# Nanobody substitutions against cold shock protein 1

Our target is bacterial cold shock protein 1.

Target sequence: MPNGIVLWFNTEKGYGFIKAKDGSEIFVRENAITSAGLRTLNEGQKVIFDIEMDKDPRGPSASNVVVQ

Starting nanobody, numbered sequentially along the chain: EVQLVESGGGVVQPGGSLRLSCAASGFTFSKHDMYWYRQAAGIERELIASISPGGIAYYVDSVKGRFTISRDNSENTMYLQMNSLRAEDTGLYYCARYILVSPSDAPDDGGPIYYWGQGTLVTVSS

Co-folded model of the target and the binder:
Amino acid sequence: MPNGIVLWFNTEKGYGFIKAKDGSEIFVRENAITSAGLRTLNEGQKVIFDIEMDKDPRGPSASNVVVQ
Amino acid sequence: EVQLVESGGGVVQPGGSLRLSCAASGFTFSKHDMYWYRQAAGIERELIASISPGGIAYYVDSVKGRFTISRDNSENTMYLQMNSLRAEDTGLYYCARYILVSPSDAPDDGGPIYYWGQGTLVTVSS
């Protein structure tokens, strides 16, 4: 199960990046956040997520992001 | 100076195979995600595959099962093995390195990819 730590998230622009355990920097949009009540993420939060390839031209993107 | 140099393109028949290489220099190759993009005439570059620093590969659905991305960190080289090629695979193939920017410098859409190679042409025709 992919997990990582939020590198940063820009709430105004609605995206950020997660550093996965394998060293990847995974793009995350606000609409991928499924934790109840959350529309943003903060640097240093531990998350679990799925990876989708076809949602963004910049590479793999996170989905079903849950803050732990 | 960051440089990415693609090679291995050519003309093949449908069903054929090609192996593309991307030679990298000017940065710590082993620490970066690397990407393959392609561009058919008249359309934007499209992502086809990526590979993490640890060698985890990801593919778009149109190439999954036919293309294999790999990397050799000791040679600073990424590869794309393309099998079962189709006419719609024709295009200019680029390797790329995406650059993570600070949140204050972040572009509205996650930014353009900063470093591209010159591209290597793949033509699939009978």

Every structure and outcome here comes from computation, so what we compare are predictions, not measured affinities.

## 1. S104D

Versus the starting nanobody, our first reference, the S104D variant is predicted to be an equally good binder. Ser104, in the binder's CDR3 loop, has no lasting contact with the target. Aspartate could pair with a lysine, but it only grazes target Lys13. We keep serine.

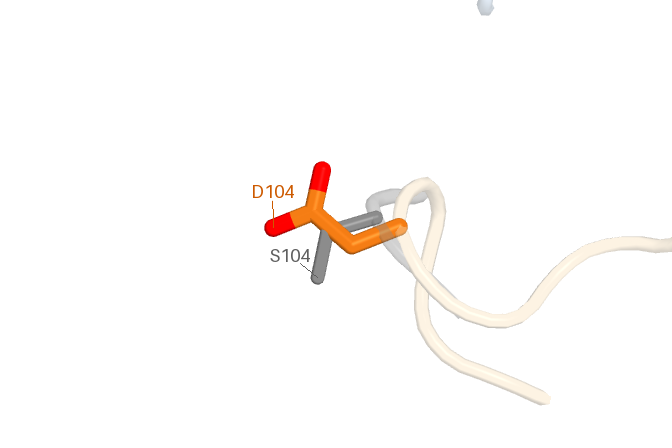
S104D, with the old side chain gray and the new one orange; target residues, blue in close-ups, are too distant to appear here. Only one of the repeated predictions is pictured each time, with dashes for its possible hydrogen bonds; only those that persist from model to model count as bonds in the text.

## 2. Y59F

According to the predictions, Y59F appears to be neutral. With or without its hydroxyl, this CDR2 ring just brushes target Met53, so the hydroxyl presumably matters little. The reference stands.

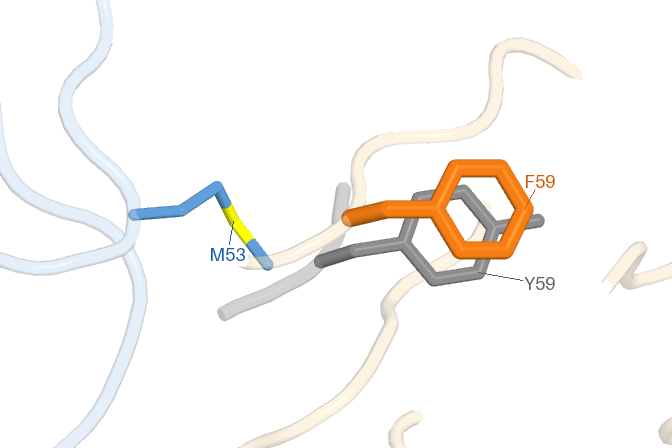
Y59F beside target Met53.

## 3. Y58R

With Y58R, predicted binding to the target improves. In CDR2, Tyr58 rests against target Ile51 and Met53. Arginine keeps both contacts, and adds a salt bridge to target Asp22 and a hydrogen bond to target Ser24. Why might that suit this site? Its long stem can cover the hydrophobic patch while its charged tip reaches the polar neighbours. This becomes our reference.

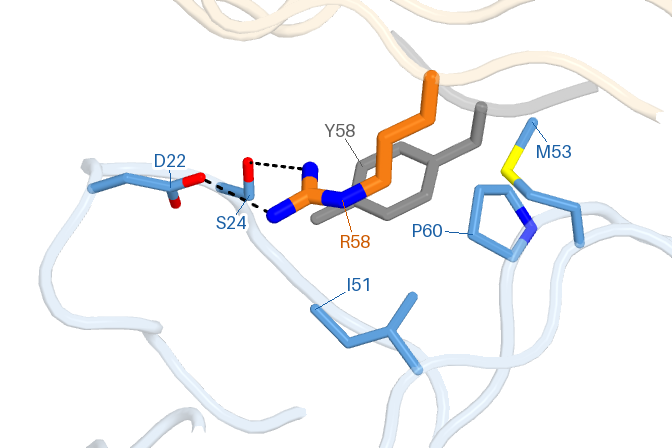
Y58R among target Asp22, Ser24, Ile51, Met53 and Pro60.

## 4. R58Y+L100P

For R58Y+L100P, computed affinity is compromised. Returning to tyrosine gives up the bonds to target Asp22 and Ser24, which the previous comparison suggests is costly. In CDR3, Leu100 lies against target Phe17, and proline loses that contact, though we cannot separate its share of the decline. We carry neither forward.

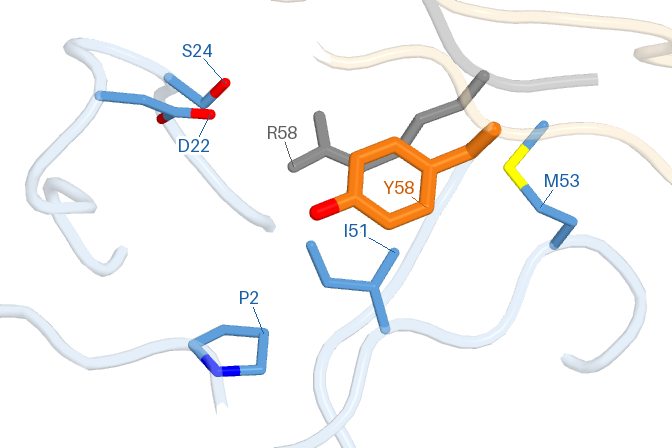
R58Y with target Pro2, Asp22, Ser24, Ile51 and Met53.

## 5. D33S

The D33S variant's modelled affinity is maintained. Asp33, in CDR1, hydrogen-bonds to target Ser24 and the backbone of target Glu25, but also sits near that glutamate's negative charge. Serine removes both the repulsion and the bonds, leaving a glancing contact with Ser24. The effects may cancel, and we keep aspartate.

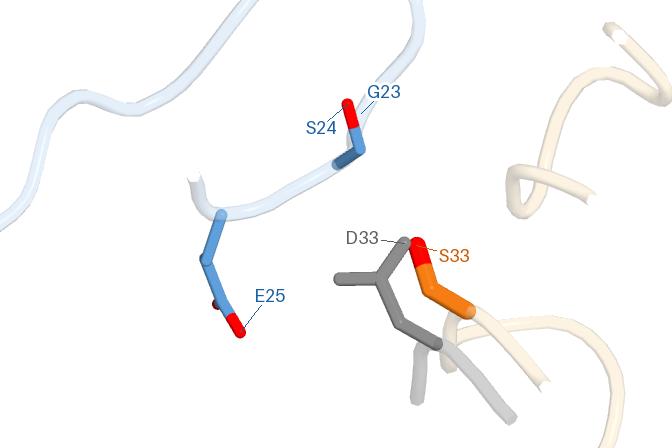
D33S beside target Gly23, Ser24 and Glu25.

## 6. I56V+I113E

Against the reference, I56V+I113E is predicted to be the stronger binder. In CDR2, valine leans on target Asp22 just as isoleucine does. In CDR3, neither residue at position 113 holds a contact with the target. So the contacts do not explain the gain, and we cannot credit either substitution alone. Both enter the reference.

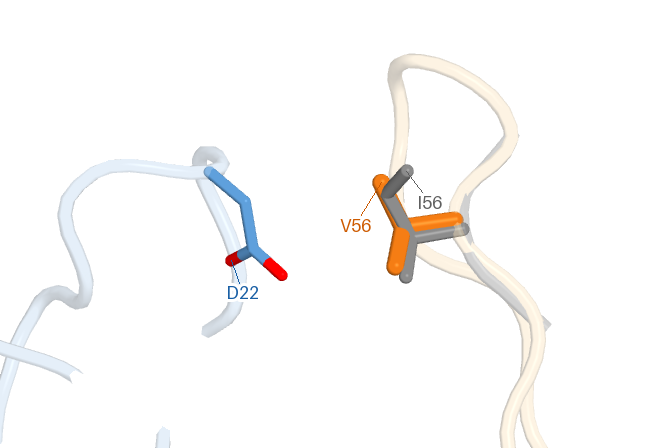
I56V beside target Asp22.

## 7. S104D

On this background, S104D appears neutral for predicted binding. Serine and aspartate both merely skim target Lys13, and the added charge again forms no salt bridge. Serine stays.

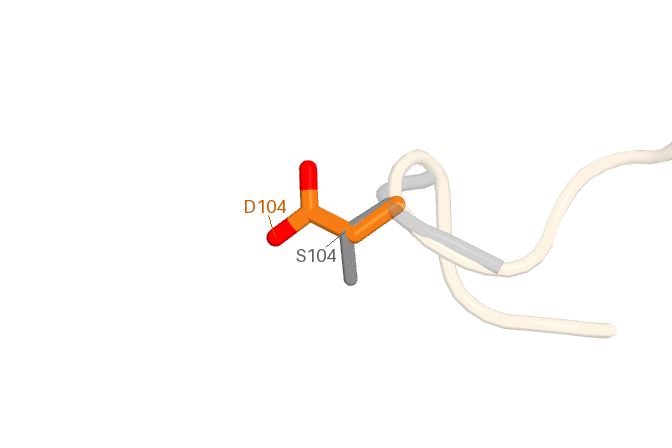
S104D, with no target residue near enough to draw.

## 8. Y114F

Under Y114F, modelled binding is greatly improved. Tyr114, in CDR3, lies against the target's Arg58 and hydrogen-bonds to its backbone. Phenylalanine keeps the packing and gives up the bond.

Now notice what happens around it. Binder Tyr37 gains a hydrogen bond to the backbone of target Pro57, binder Tyr98 gains one to the backbone of target Arg58, and binder Pro112 settles onto target Tyr15. One reading is that removing the hydroxyl lets this target loop sit better against its other partners. We take Phe114 into the reference.

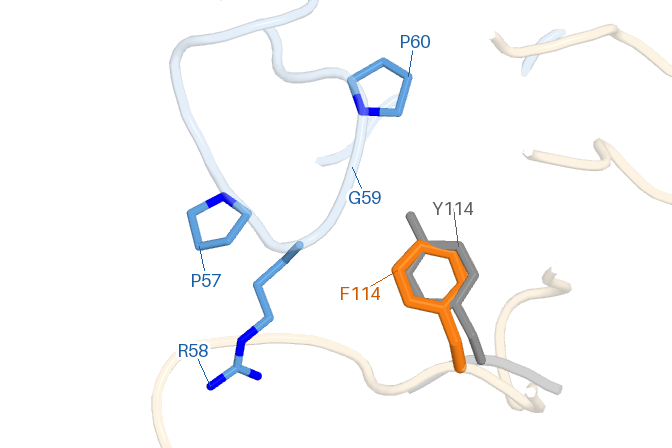
Y114F against target Pro57, Arg58, Gly59 and Pro60.

## 9. D33S

For D33S on the new reference, predicted affinity is compromised. Binder Asp33 touches target Ser24 and bonds to the backbone of target Glu25. Serine loses the Ser24 packing, though it hydrogen-bonds to Glu25 and relieves the repulsion. These contacts do not clearly explain the difference from design 5, but they come in a different background, so a neutral result need not transfer. We keep Asp33.

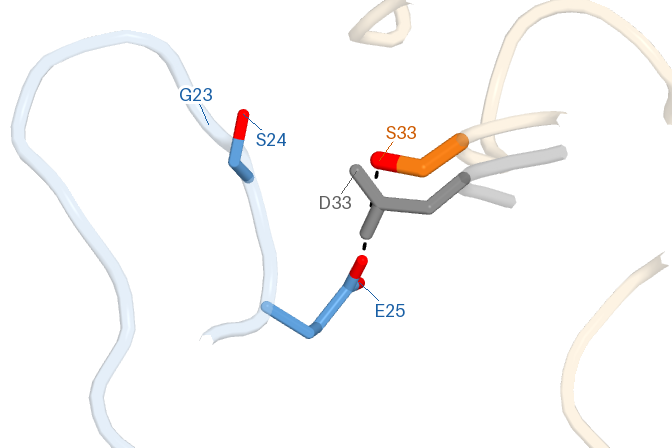
D33S with target Gly23, Ser24 and Glu25.

## 10. Y35V+P103V

The Y35V+P103V variant's computed affinity falls sharply. Tyr35, in CDR1, rests on target Pro60, which the shorter valine no longer holds. In CDR3, Val103 retains proline's contact with target Trp8 and its backbone bond to target Asn10, and adds packing there.

Elsewhere, binder Tyr98 and Gly111 lose their hydrogen bonds to target Arg58. We might suspect the missing ring, but neither substitution is tested alone. The reference stands.

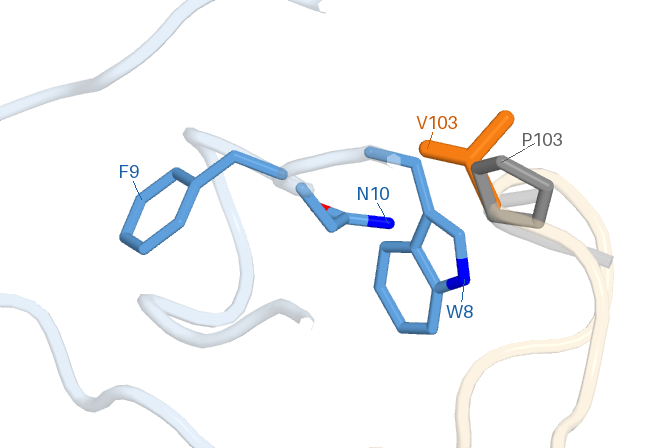
P103V beside target Trp8, Phe9 and Asn10.

## 11. V101I+F114W

Compared with the reference, V101I+F114W is expected to be a far weaker binder. Ile101, in CDR3, gains a backbone hydrogen bond to target Trp8. But Trp114 scarcely meets target Arg58, and binder Tyr37 loses its bonds to the backbone of target Pro57 and Gly59. Tryptophan may be too bulky here, although the paired change leaves that uncertain. We keep neither.

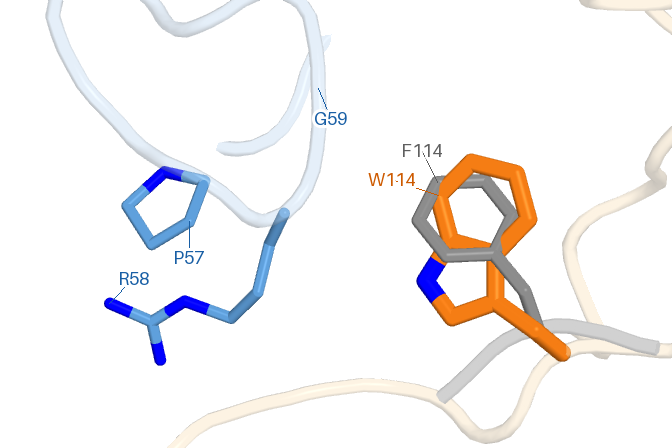
F114W near target Pro57, Arg58 and Gly59.

## 12. F114T

In the predictions, F114T appears to compromise binding severely. Threonine loses the ring's contact with target Arg58. Binder Pro112 also gives up its packing against target Tyr15 and its backbone bond to that arginine. A small side chain probably cannot support this part of the interface, and Phe114 stays.

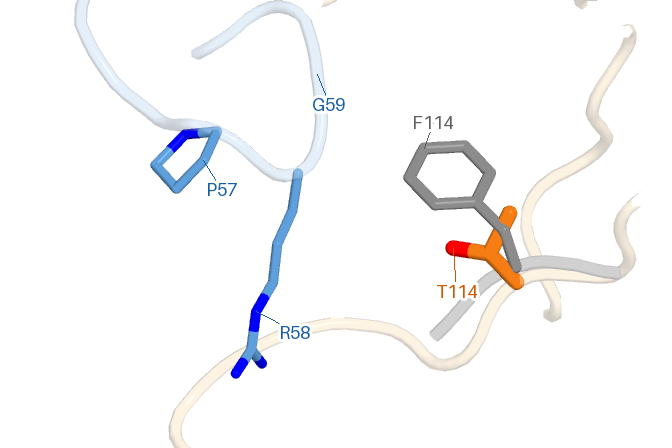
F114T near target Pro57, Arg58 and Gly59.

## 13. F114E

With F114E, modelled binding is badly impaired. You might expect glutamate to pair with target Arg58, yet it lies against it without forming a salt bridge. Meanwhile, binder Gly111 loses its backbone bond to that arginine, and binder Pro112 leaves target Tyr15. Taking tyrosine, tryptophan, threonine and glutamate together, we can infer a preference for a nonpolar ring of phenylalanine's size. We retain it.

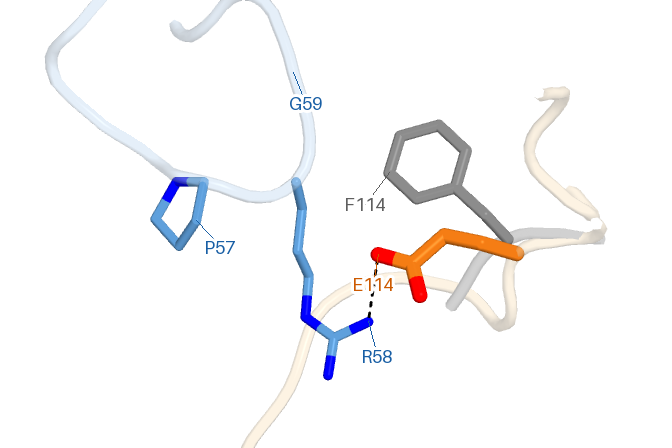
F114E near target Pro57, Arg58 and Gly59.

## 14. P112Q

For P112Q, predicted affinity is heavily compromised. Pro112, in CDR3, nestles among target Tyr15, Phe17, Phe27 and Arg58. Glutamine keeps Phe17 and Arg58, including the backbone bond, but loses the other aromatic rings. Binder Tyr98 also comes away from target Phe17. A compact, rigid proline probably fits this aromatic surface better than a flexible polar chain does. Proline stays.

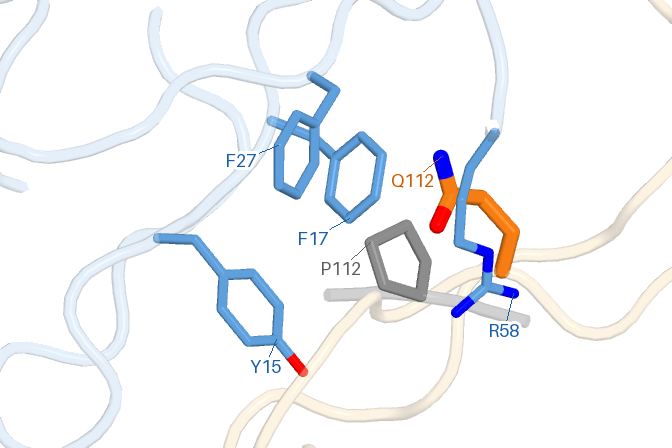
P112Q among target Tyr15, Phe17, Phe27 and Arg58.

## 15. S50F

The S50F variant's computed affinity holds steady. Ser50, in CDR2, only brushes target Met53 and Pro60, while phenylalanine presses against both and reaches target Ile26. However, binder Tyr37 loses its bond to target Pro57, binder Leu47 leaves target Gly59, and the binder's Arg58 loses its bond to target Ser24. The new packing seems to be offset by these losses, so we keep serine.

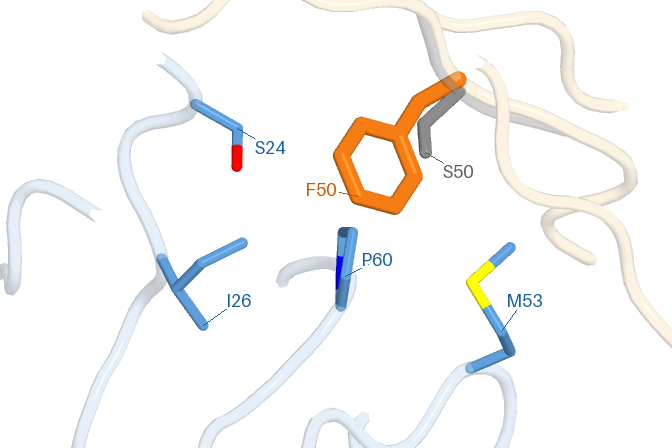
S50F among target Ser24, Ile26, Met53 and Pro60.

## 16. P103T+S104L

Versus the reference, P103T+S104L is predicted to bind about equally well. Binder Thr103 still rests on target Trp8 but loses the backbone bond to target Asn10, and binder Leu104 loses serine's backbone bond to target Lys13. This stretch of CDR3 apparently tolerates some change. The reference stands.

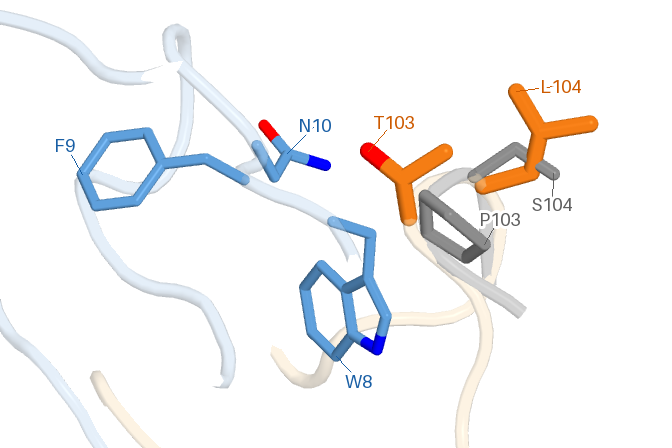
P103T+S104L near target Trp8, Phe9 and Asn10.

## What the predictions favor

The best design overall is design 8, which carries I56V+Y58R+I113E+Y114F and is predicted to bind far better than the start.

Its sequence: EVQLVESGGGVVQPGGSLRLSCAASGFTFSKHDMYWYRQAAGIERELIASISPGGVARYVDSVKGRFTISRDNSENTMYLQMNSLRAEDTGLYYCARYILVSPSDAPDDGGPEFYWGQGTLVTVSS

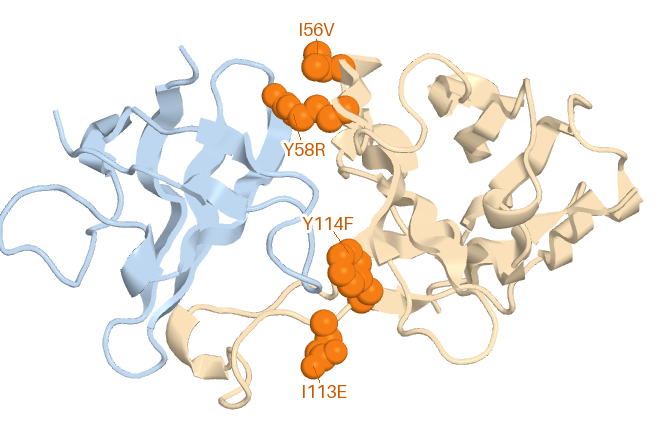
The final complex, with the target pale blue, the binder pale orange and the side chains that differ from the start as orange spheres.

So what does this target want? Around its loop from Pro57 to Pro60, the predictions favor phenylalanine at binder position 114, with binder Tyr35 and Leu47 supplying packing and Tyr37 and Tyr98 bonding to the target's backbone. Against its aromatic patch of Tyr15, Phe17 and Phe27, they favor proline at binder position 112. At binder position 58 they favor arginine, which serves both an acidic partner and a hydrophobic patch. They also support Asp33 in the final background, and Val56 with Glu113 as a pair.

The changes tried at binder positions 50, 59 and 104 bring no predicted gain. Those to avoid are threonine or glutamate at 114, a return to tyrosine at 114 or 58, and glutamine at 112. Trp114, Val35 and Pro100 are suspect too, though each appears only in a pair. Above all, the predictions favor side chains that fit their own site while preserving the contacts around them.